# Fitting a minibinder to a DnaA C-terminal domain protein

An isoleucine in one of the target's loops sat among a cluster of binder side chains, both oily and charged. It belonged to the chromosomal replication initiator DnaA C-terminal domain-containing protein from Pseudotabrizicola, and its partner was a helical minibinder of 68 residues.

Target sequence: MRLPPSMKETRPAQEVIDAFLSLRQASADLIITSRISIRPVVRVRHELMWLLRDLTHLTLSGIGQLVGGRDETTVRYGIDQVSDRIAQDDGYRREVQYLRRSILTGASSGMMPDLCLTAVRSVLANGDLSDAEARKAALQLTEARHG

Starting binder: DDLEELARLSDADFAALRHHFGPVTIAFARELIRLYRHHRRHHHRPFPIDPDERRAVRRILRVYRALQ

Predicted structure:
Amino acid sequence: MRLPPSMKETRPAQEVIDAFLSLRQASADLIITSRISIRPVVRVRHELMWLLRDLTHLTLSGIGQLVGGRDETTVRYGIDQVSDRIAQDDGYRREVQYLRRSILTGASSGMMPDLCLTAVRSVLANGDLSDAEARKAALQLTEARHG
Amino acid sequence: DDLEELARLSDADFAALRHHFGPVTIAFARELIRLYRHHRRHHHRPFPIDPDERRAVRRILRVYRALQ
């Protein structure tokens, strides 16, 4: 859902990029610079495009320029792929909303260190844990960091 | 051949590499191996790998070899 521009929660584009790459434990070289078209890379690149559209006032062309000089047709396709998946997969929708809130909260607060976010992201990406175990482990990491 | 070497890595090797590379890089490597094996079974031509993919594979293998 998109708010009118005057009511939209936004962050500077570079903050969105940096926070997103930290949360996904992905490099700018792999996601932004490279032309790798293999599915795991492309899906993450499309997520970045979607988040830039949702969290900034950038045009599709502006997003493309920041994401490796890609044209707006590529950006539109990527955003649509993420939007379609969000609509079809409630678990994925919640994951994307978690990323979105994390970027907004971390960028605005400045209180959550990159090491803490990296550890939480690693736990959430661990395919060997159930959802409940992953949430518990992530919460313990944030508590230890602050405690 | 770098791709053949990459394709021989075990799950334990990838777990060790996870200490040095993020999950997206590991997922990339595993998917590239899957595509390579499929291509090898179904085609007689060399596997088409672009320069960025080749560079990423070399980076991964450099760390892997250092761990041996």

That isoleucine was Ile38. With Ile36 and the helical residues Leu30, Pro40, Val41 and Val44, it gave the target a largely hydrophobic surface, which the binder met with its third and fourth helices.

Structures and outcomes alike were inferred by computation, not measured. Each mutant carried one substitution in the binder and was compared with the parent sequence, the best design up to that point.

## 1. p.Pro46Glu

In the p.Pro46Glu mutant, the predicted interaction with the target was preserved. Position 46 lay in a binder loop, and neither proline nor glutamate made lasting contact with the target, which probably explains why the added charge and flexibility mattered so little. The parent sequence stayed unchanged.

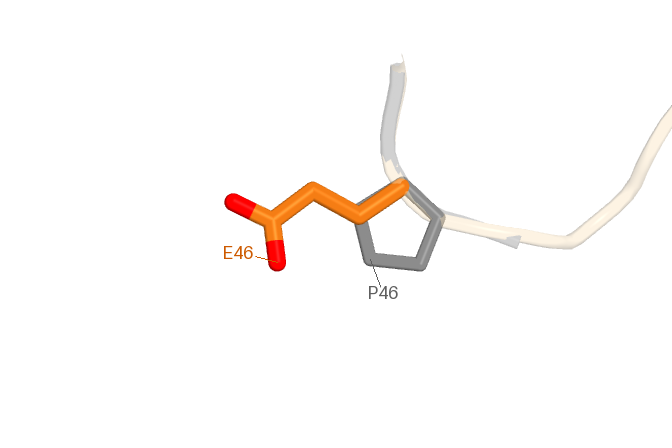
The p.Pro46Glu site, with the old binder overlaid on the new pose, the old side chain gray, the new one orange and no target residues (blue in the close-ups) near enough to draw. In every panel, a dashed line is a polar contact in that particular model; a bond that most other predictions lack is treated as absent in the text.

## 2. p.Glu31Ala

Making p.Glu31Ala sent predicted binding sharply down. Glu31, on the binder's third helix, had rested against the target's Ile38 and Pro40, while the mutant could not be placed reliably on the target. Glutamate has a short hydrocarbon stem beneath its charge, and alanine may have been too small to cover the same surface. Glu31 stayed.

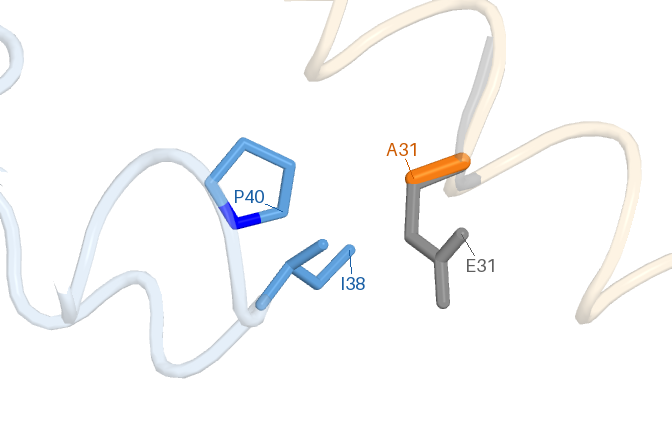
The p.Glu31Ala mutant overlaid on the parent's pose, beside target Ile38 and Pro40.

## 3. p.Asp50Glu

The p.Asp50Glu substitution appeared inconsequential for predicted binding. Asp50, in a binder loop, had only grazed the target's Arg35, and the longer glutamate found no regular partner. The binder shifted and its Leu35 left the target's Ile38, suggesting that neither contact was essential. The substitution was not kept.

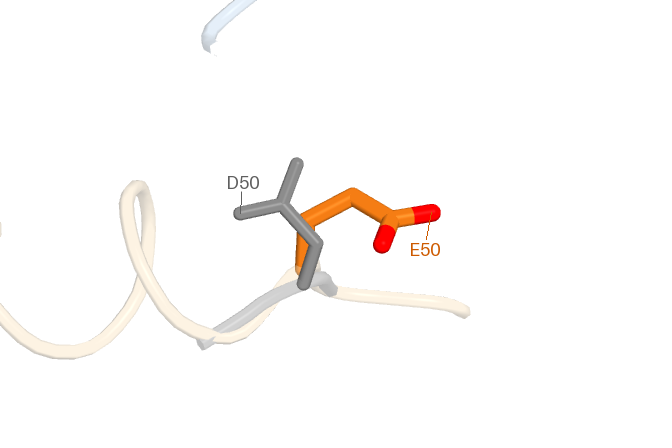
The p.Asp50Glu site, with the old binder overlaid on the new pose and no target residue within drawing range.

## 4. p.Glu53Phe

Predicted binding after p.Glu53Phe was far worse than that of the parent sequence. Glu53, on the fourth helix, had leaned on the target's Ile36 and Ile38. An aromatic ring might seem a natural match for two isoleucines, yet no convincing complex emerged. The rigid ring may have fitted poorly where a flexible, polar chain could adapt. Glu53 was retained.

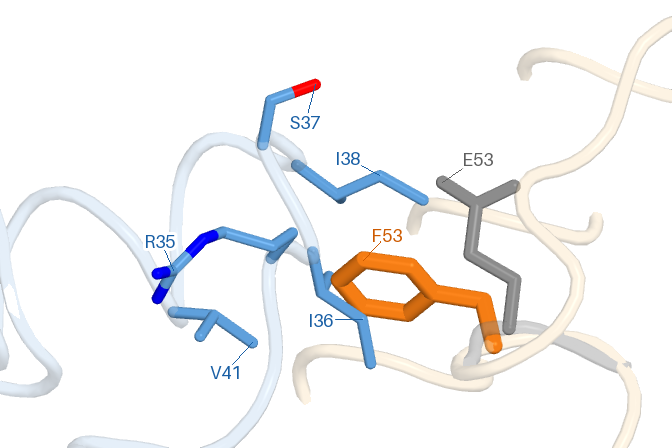
The p.Glu53Phe mutant overlaid on the parent's pose, near target Arg35, Ile36, Ser37, Ile38 and Val41.

## 5. p.Pro23Gly

In the p.Pro23Gly mutant, the modelled interaction was weakened. Pro23, early in the third helix, had sat against the target's Gln25, which glycine only brushed. The binder also moved, separating its Glu53 from the target's Ile38. Proline offers both a packing surface and a constrained backbone, and losing either could have loosened the fit. Pro23 stayed.

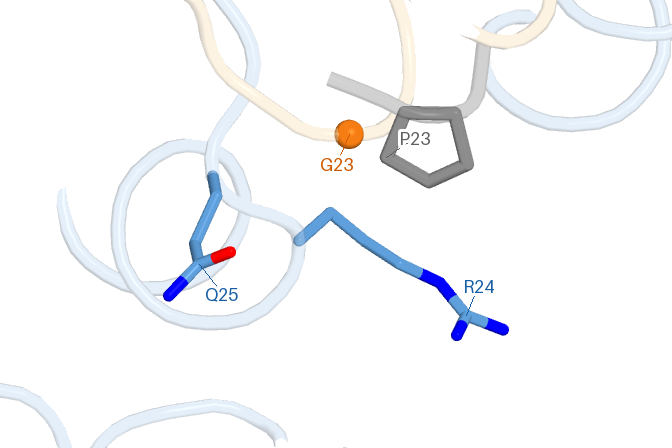
The p.Pro23Gly site with target Arg24 and Gln25.

## 6. p.Phe21Leu

With p.Phe21Leu in the binder, predicted binding went up. Phe21, on the second helix, had made no consistent contact, and leucine just reached the target's Gln25. The binder settled differently, and its Val24 lost touch with the target's Val41. These contacts hardly explain the gain, though leucine may have helped position the neighbouring helix. This mutant became the parent sequence.

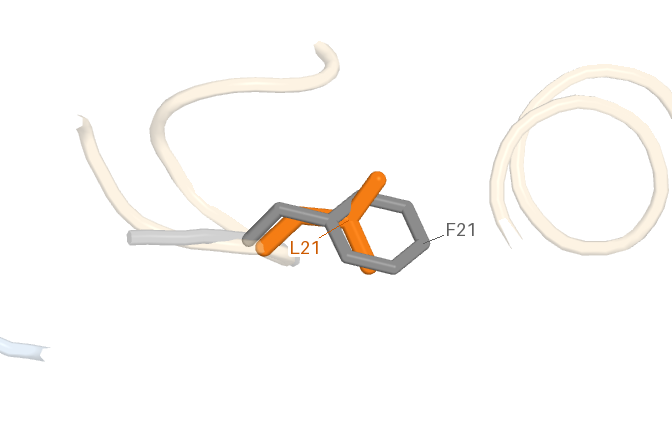
The p.Phe21Leu site, with the old binder overlaid on the new pose and no target residue close enough to show.

## 7. p.Asp52Tyr

The p.Asp52Tyr substitution appeared severely detrimental to predicted binding. Asp52, on the fourth helix, had nestled against the target's Ser34 and Ile36 and hydrogen-bonded to the backbone of its Arg35. Tyrosine spread along the target from Thr33 to Ile36, but the hydrogen bond vanished and the binder shifted. Broader contact apparently could not replace a well-placed polar one, and Asp52 remained.

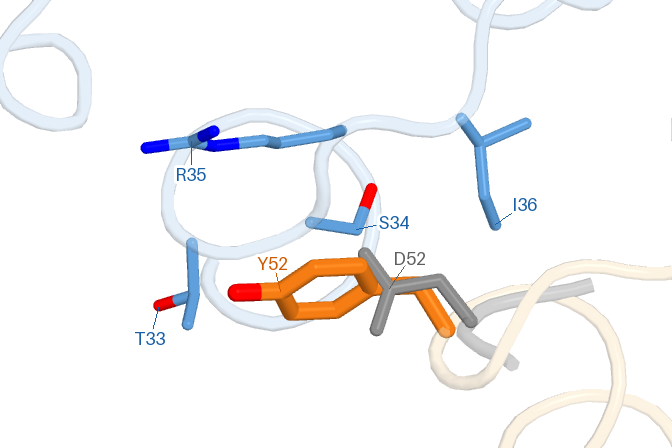
The p.Asp52Tyr site with target Thr33, Ser34, Arg35 and Ile36.

## 8. p.Glu31Met

Predicted binding after p.Glu31Met fell far below that of the parent sequence. Methionine had the length to match glutamate's reach toward the target's Ile38 and Pro40, but the mutant found no dependable binding position. Taken with the alanine result, this suggested that the carboxylate mattered as well as the stem. Glu31 was kept.

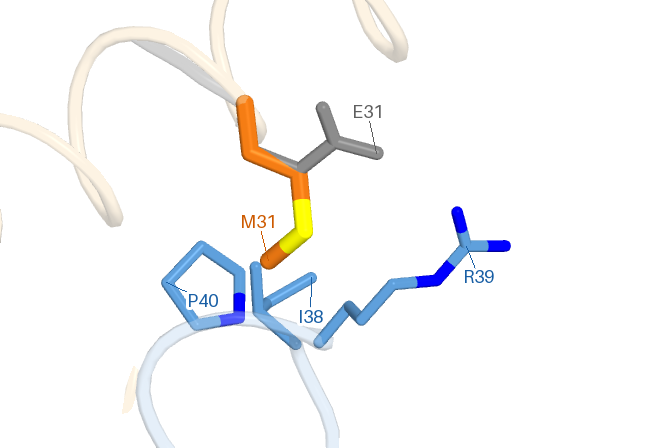
The p.Glu31Met mutant overlaid on the parent's pose, beside target Ile38, Arg39 and Pro40.

## 9. p.Phe28Gly

In the p.Phe28Gly mutant, the predicted interaction was greatly weakened. Phe28 had projected from the third helix onto the target's Ile36, Ile38 and Val41, and without it the complex became uncertain. Glycine probably left a hole in the middle of this hydrophobic patch, and it also tends to destabilize helices. Phe28 stayed.

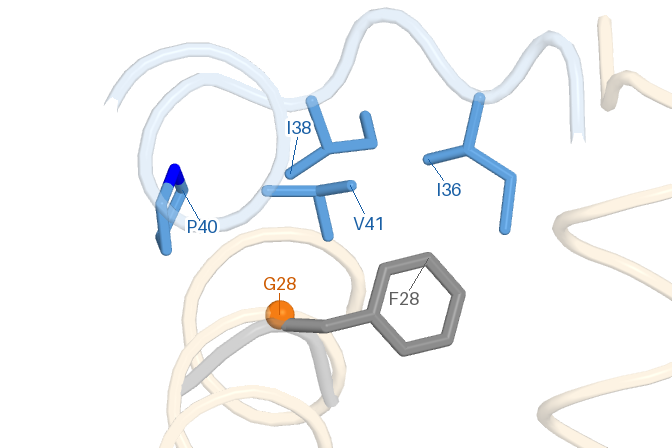
The p.Phe28Gly mutant overlaid on the parent's pose, facing target Ile36, Ile38, Pro40 and Val41.

## 10. p.Val24Glu

Introducing p.Val24Glu drove expected binding steeply down. In the parent sequence, Val24 on the third helix had fitted against the target's Ala26 and Val44. The glutamate mutant had no trustworthy placement, plausibly because burying a charge among nonpolar side chains strips away its water and offers nothing in return. Val24 was retained.

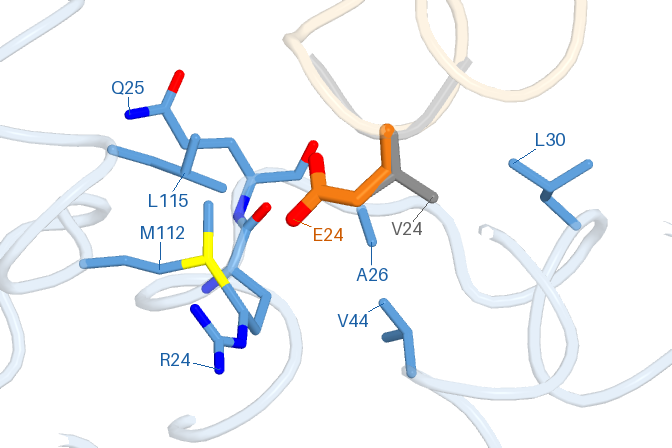
The p.Val24Glu mutant overlaid on the parent's pose, among target Arg24, Gln25, Ala26, Leu30, Val44, Met112 and Leu115.

## 11. p.Ala56Gln

The p.Ala56Gln substitution appeared beneficial to predicted binding. Ala56, on the fourth helix, had only skimmed the target's Ile36. Glutamine reached further, forming a hydrogen bond with the target's Asp29 and lying against its Leu30. A polar amide on a hydrocarbon stem seemed well suited to these unlike neighbours. The new parent sequence carried Leu21 and Gln56.

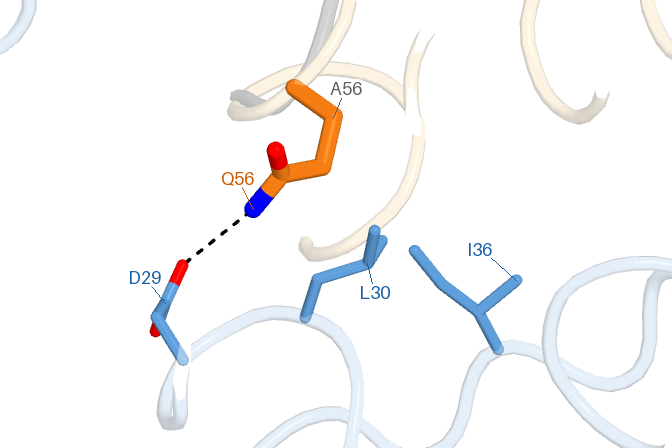
The p.Ala56Gln site, with the old binder overlaid on the new pose, near target Asp29, Leu30 and Ile36.

## 12. p.Glu31Asn

Computed binding after p.Glu31Asn was much worse than that of the parent sequence. Asparagine is polar, but shorter than glutamate and uncharged, and no reliable complex replaced the one in which Glu31 met the target's Ile38 and Pro40. Alanine, methionine and asparagine all lacked the negative charge, a possible common cause, although Glu31 showed no salt bridge to the target. It stayed in place.

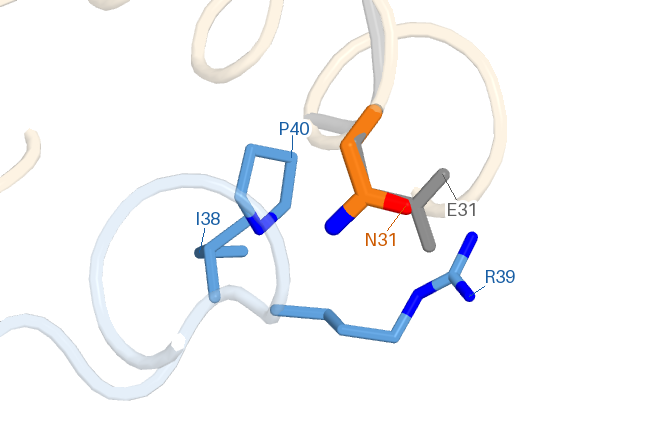
The p.Glu31Asn mutant overlaid on the parent's pose, next to target Ile38, Arg39 and Pro40.

## 13. p.Arg59Trp

In the p.Arg59Trp mutant, the modelled interaction was drastically weakened. Arg59, on the fourth helix, had formed a salt bridge with the target's Asp29 in the starting design, but had no stable partner in the current parent sequence. Lost contacts therefore do not explain why the mutant could not be docked convincingly. Tryptophan's bulk or the missing positive charge may have been responsible. Arg59 was kept.

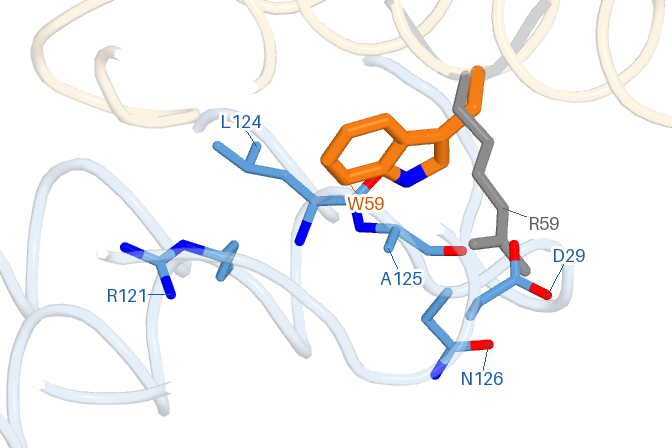
The p.Arg59Trp mutant overlaid on the parent's pose, near target Asp29, Arg121, Leu124, Ala125 and Asn126.

## 14. p.Thr25Met

Making p.Thr25Met raised predicted binding. Thr25, on the third helix, had scarcely reached the target's Leu30, whereas methionine packed against it. The longer, flexible, nonpolar chain probably filled space that threonine left open, and methionine is also more at home in a helix. Met25 joined Leu21 and Gln56 in the parent sequence.

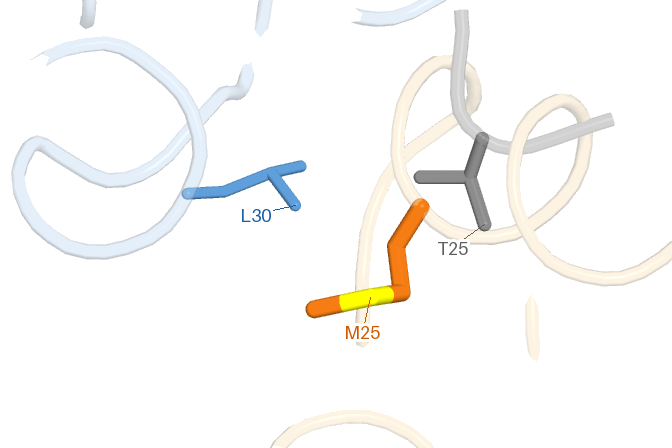
The p.Thr25Met site with target Leu30.

## 15. p.Glu53Arg

The p.Glu53Arg substitution appeared detrimental to predicted binding. Glu53 by now rested only on the target's Ile36, while arginine covered Ile38 too. The binder's Leu32 and Leu35 also met that Ile38, and its Arg59 gained a hydrogen bond to the target's Ser27. The added contacts do not account for the decline. As with phenylalanine, a larger residue without the negative charge may have suited this arginine-flanked target loop less well. Glu53 stayed.

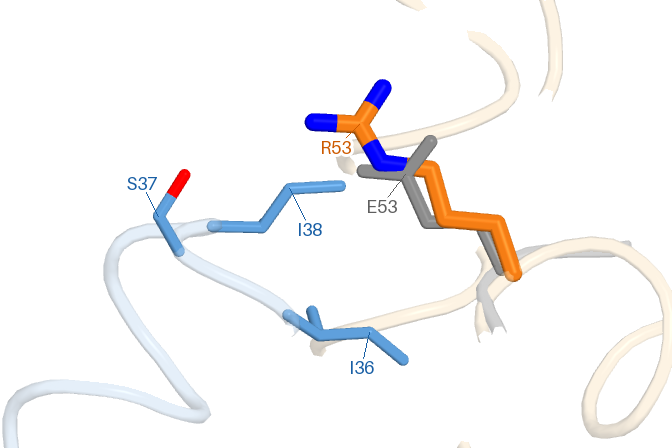
The p.Glu53Arg site with target Ile36, Ser37 and Ile38.

## 16. p.Leu21Ala

Predicted binding after p.Leu21Ala was worse than that of the parent sequence. Both residues just grazed the target's Gln25, and the binder's Leu32 even gained contact with the target's Ile38, so the interface offered no clear explanation. Since leucine had also outperformed phenylalanine, a medium-sized side chain may have best supported the binder's own packing. Leu21 was retained.

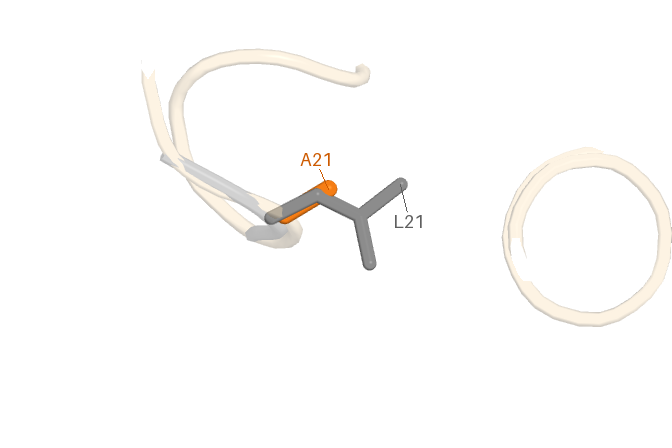
The p.Leu21Ala site, with the old binder overlaid on the new pose and no target residue near enough to appear.

## 17. p.Asp52Ser

In the p.Asp52Ser mutant, the predicted interaction was weakened. Serine still touched the target's Ile36, but gave up both the contact with its Ser34 and the hydrogen bond to its Arg35 backbone. Elsewhere, the binder's Arg55 lost a salt bridge to the target's Asp29. Serine and tyrosine had each forfeited the same hydrogen bond, pointing to it as a likely anchor. Asp52 stayed.

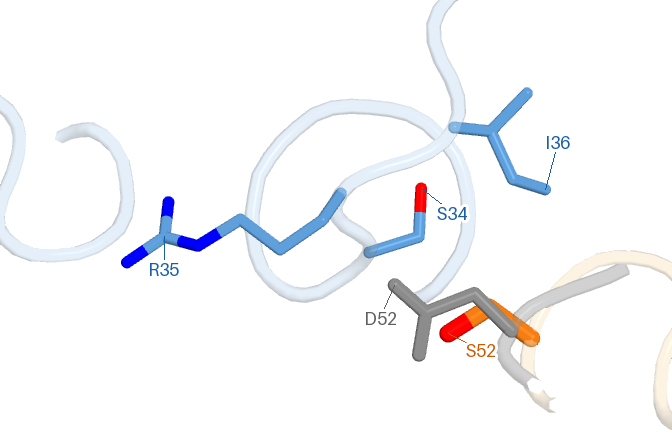
The p.Asp52Ser site with target Ser34, Arg35 and Ile36.

## What this target wanted from a binder

The best design combined p.Phe21Leu, p.Thr25Met and p.Ala56Gln. It was predicted to bind far better than the starting binder, with a confidently modelled interface.

Final binder: DDLEELARLSDADFAALRHHLGPVMIAFARELIRLYRHHRRHHHRPFPIDPDERRQVRRILRVYRALQ

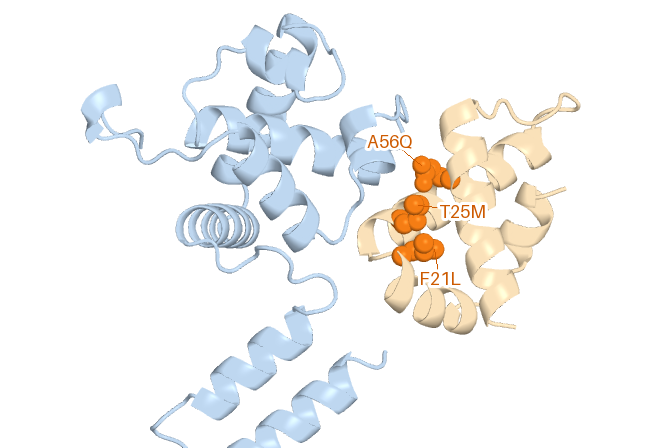
The whole final complex, with the target pale blue, the binder pale orange and the side chains that differ from the start shown as orange spheres.

On the third helix, the predictions favored a hydrophobic face: compact Val24 against the target's Ala26, Leu30 and Val44, longer Met25 on its Leu30, and aromatic Phe28 across its Ile36, Ile38 and Val41. Around these, Pro23 met the target's Gln25, Ala27 its Pro40, and Glu31 its Ile38 and Pro40. On the second helix, mid-sized Leu21 was preferred despite making little contact.

On the fourth helix, they favored polar residues: Asp52 bonded to the target's Arg35 backbone, Glu53 lay against its Ile36, and Gln56 spanned its Asp29 and Leu30, with Arg55 also pairing with that aspartate.

The predictions argued against a charge at binder position 24, glycine at 23 or 28, bulky aromatics at 52, 53 or 59, and giving up the acidic side chains at 31, 52 or 53. Loop positions 46 and 50 tolerated glutamate. Extra contacts alone were no guarantee of better predicted binding, and the clearest interface gains came from lengthening short side chains to meet the target's Asp29 and Leu30 with matching chemistry.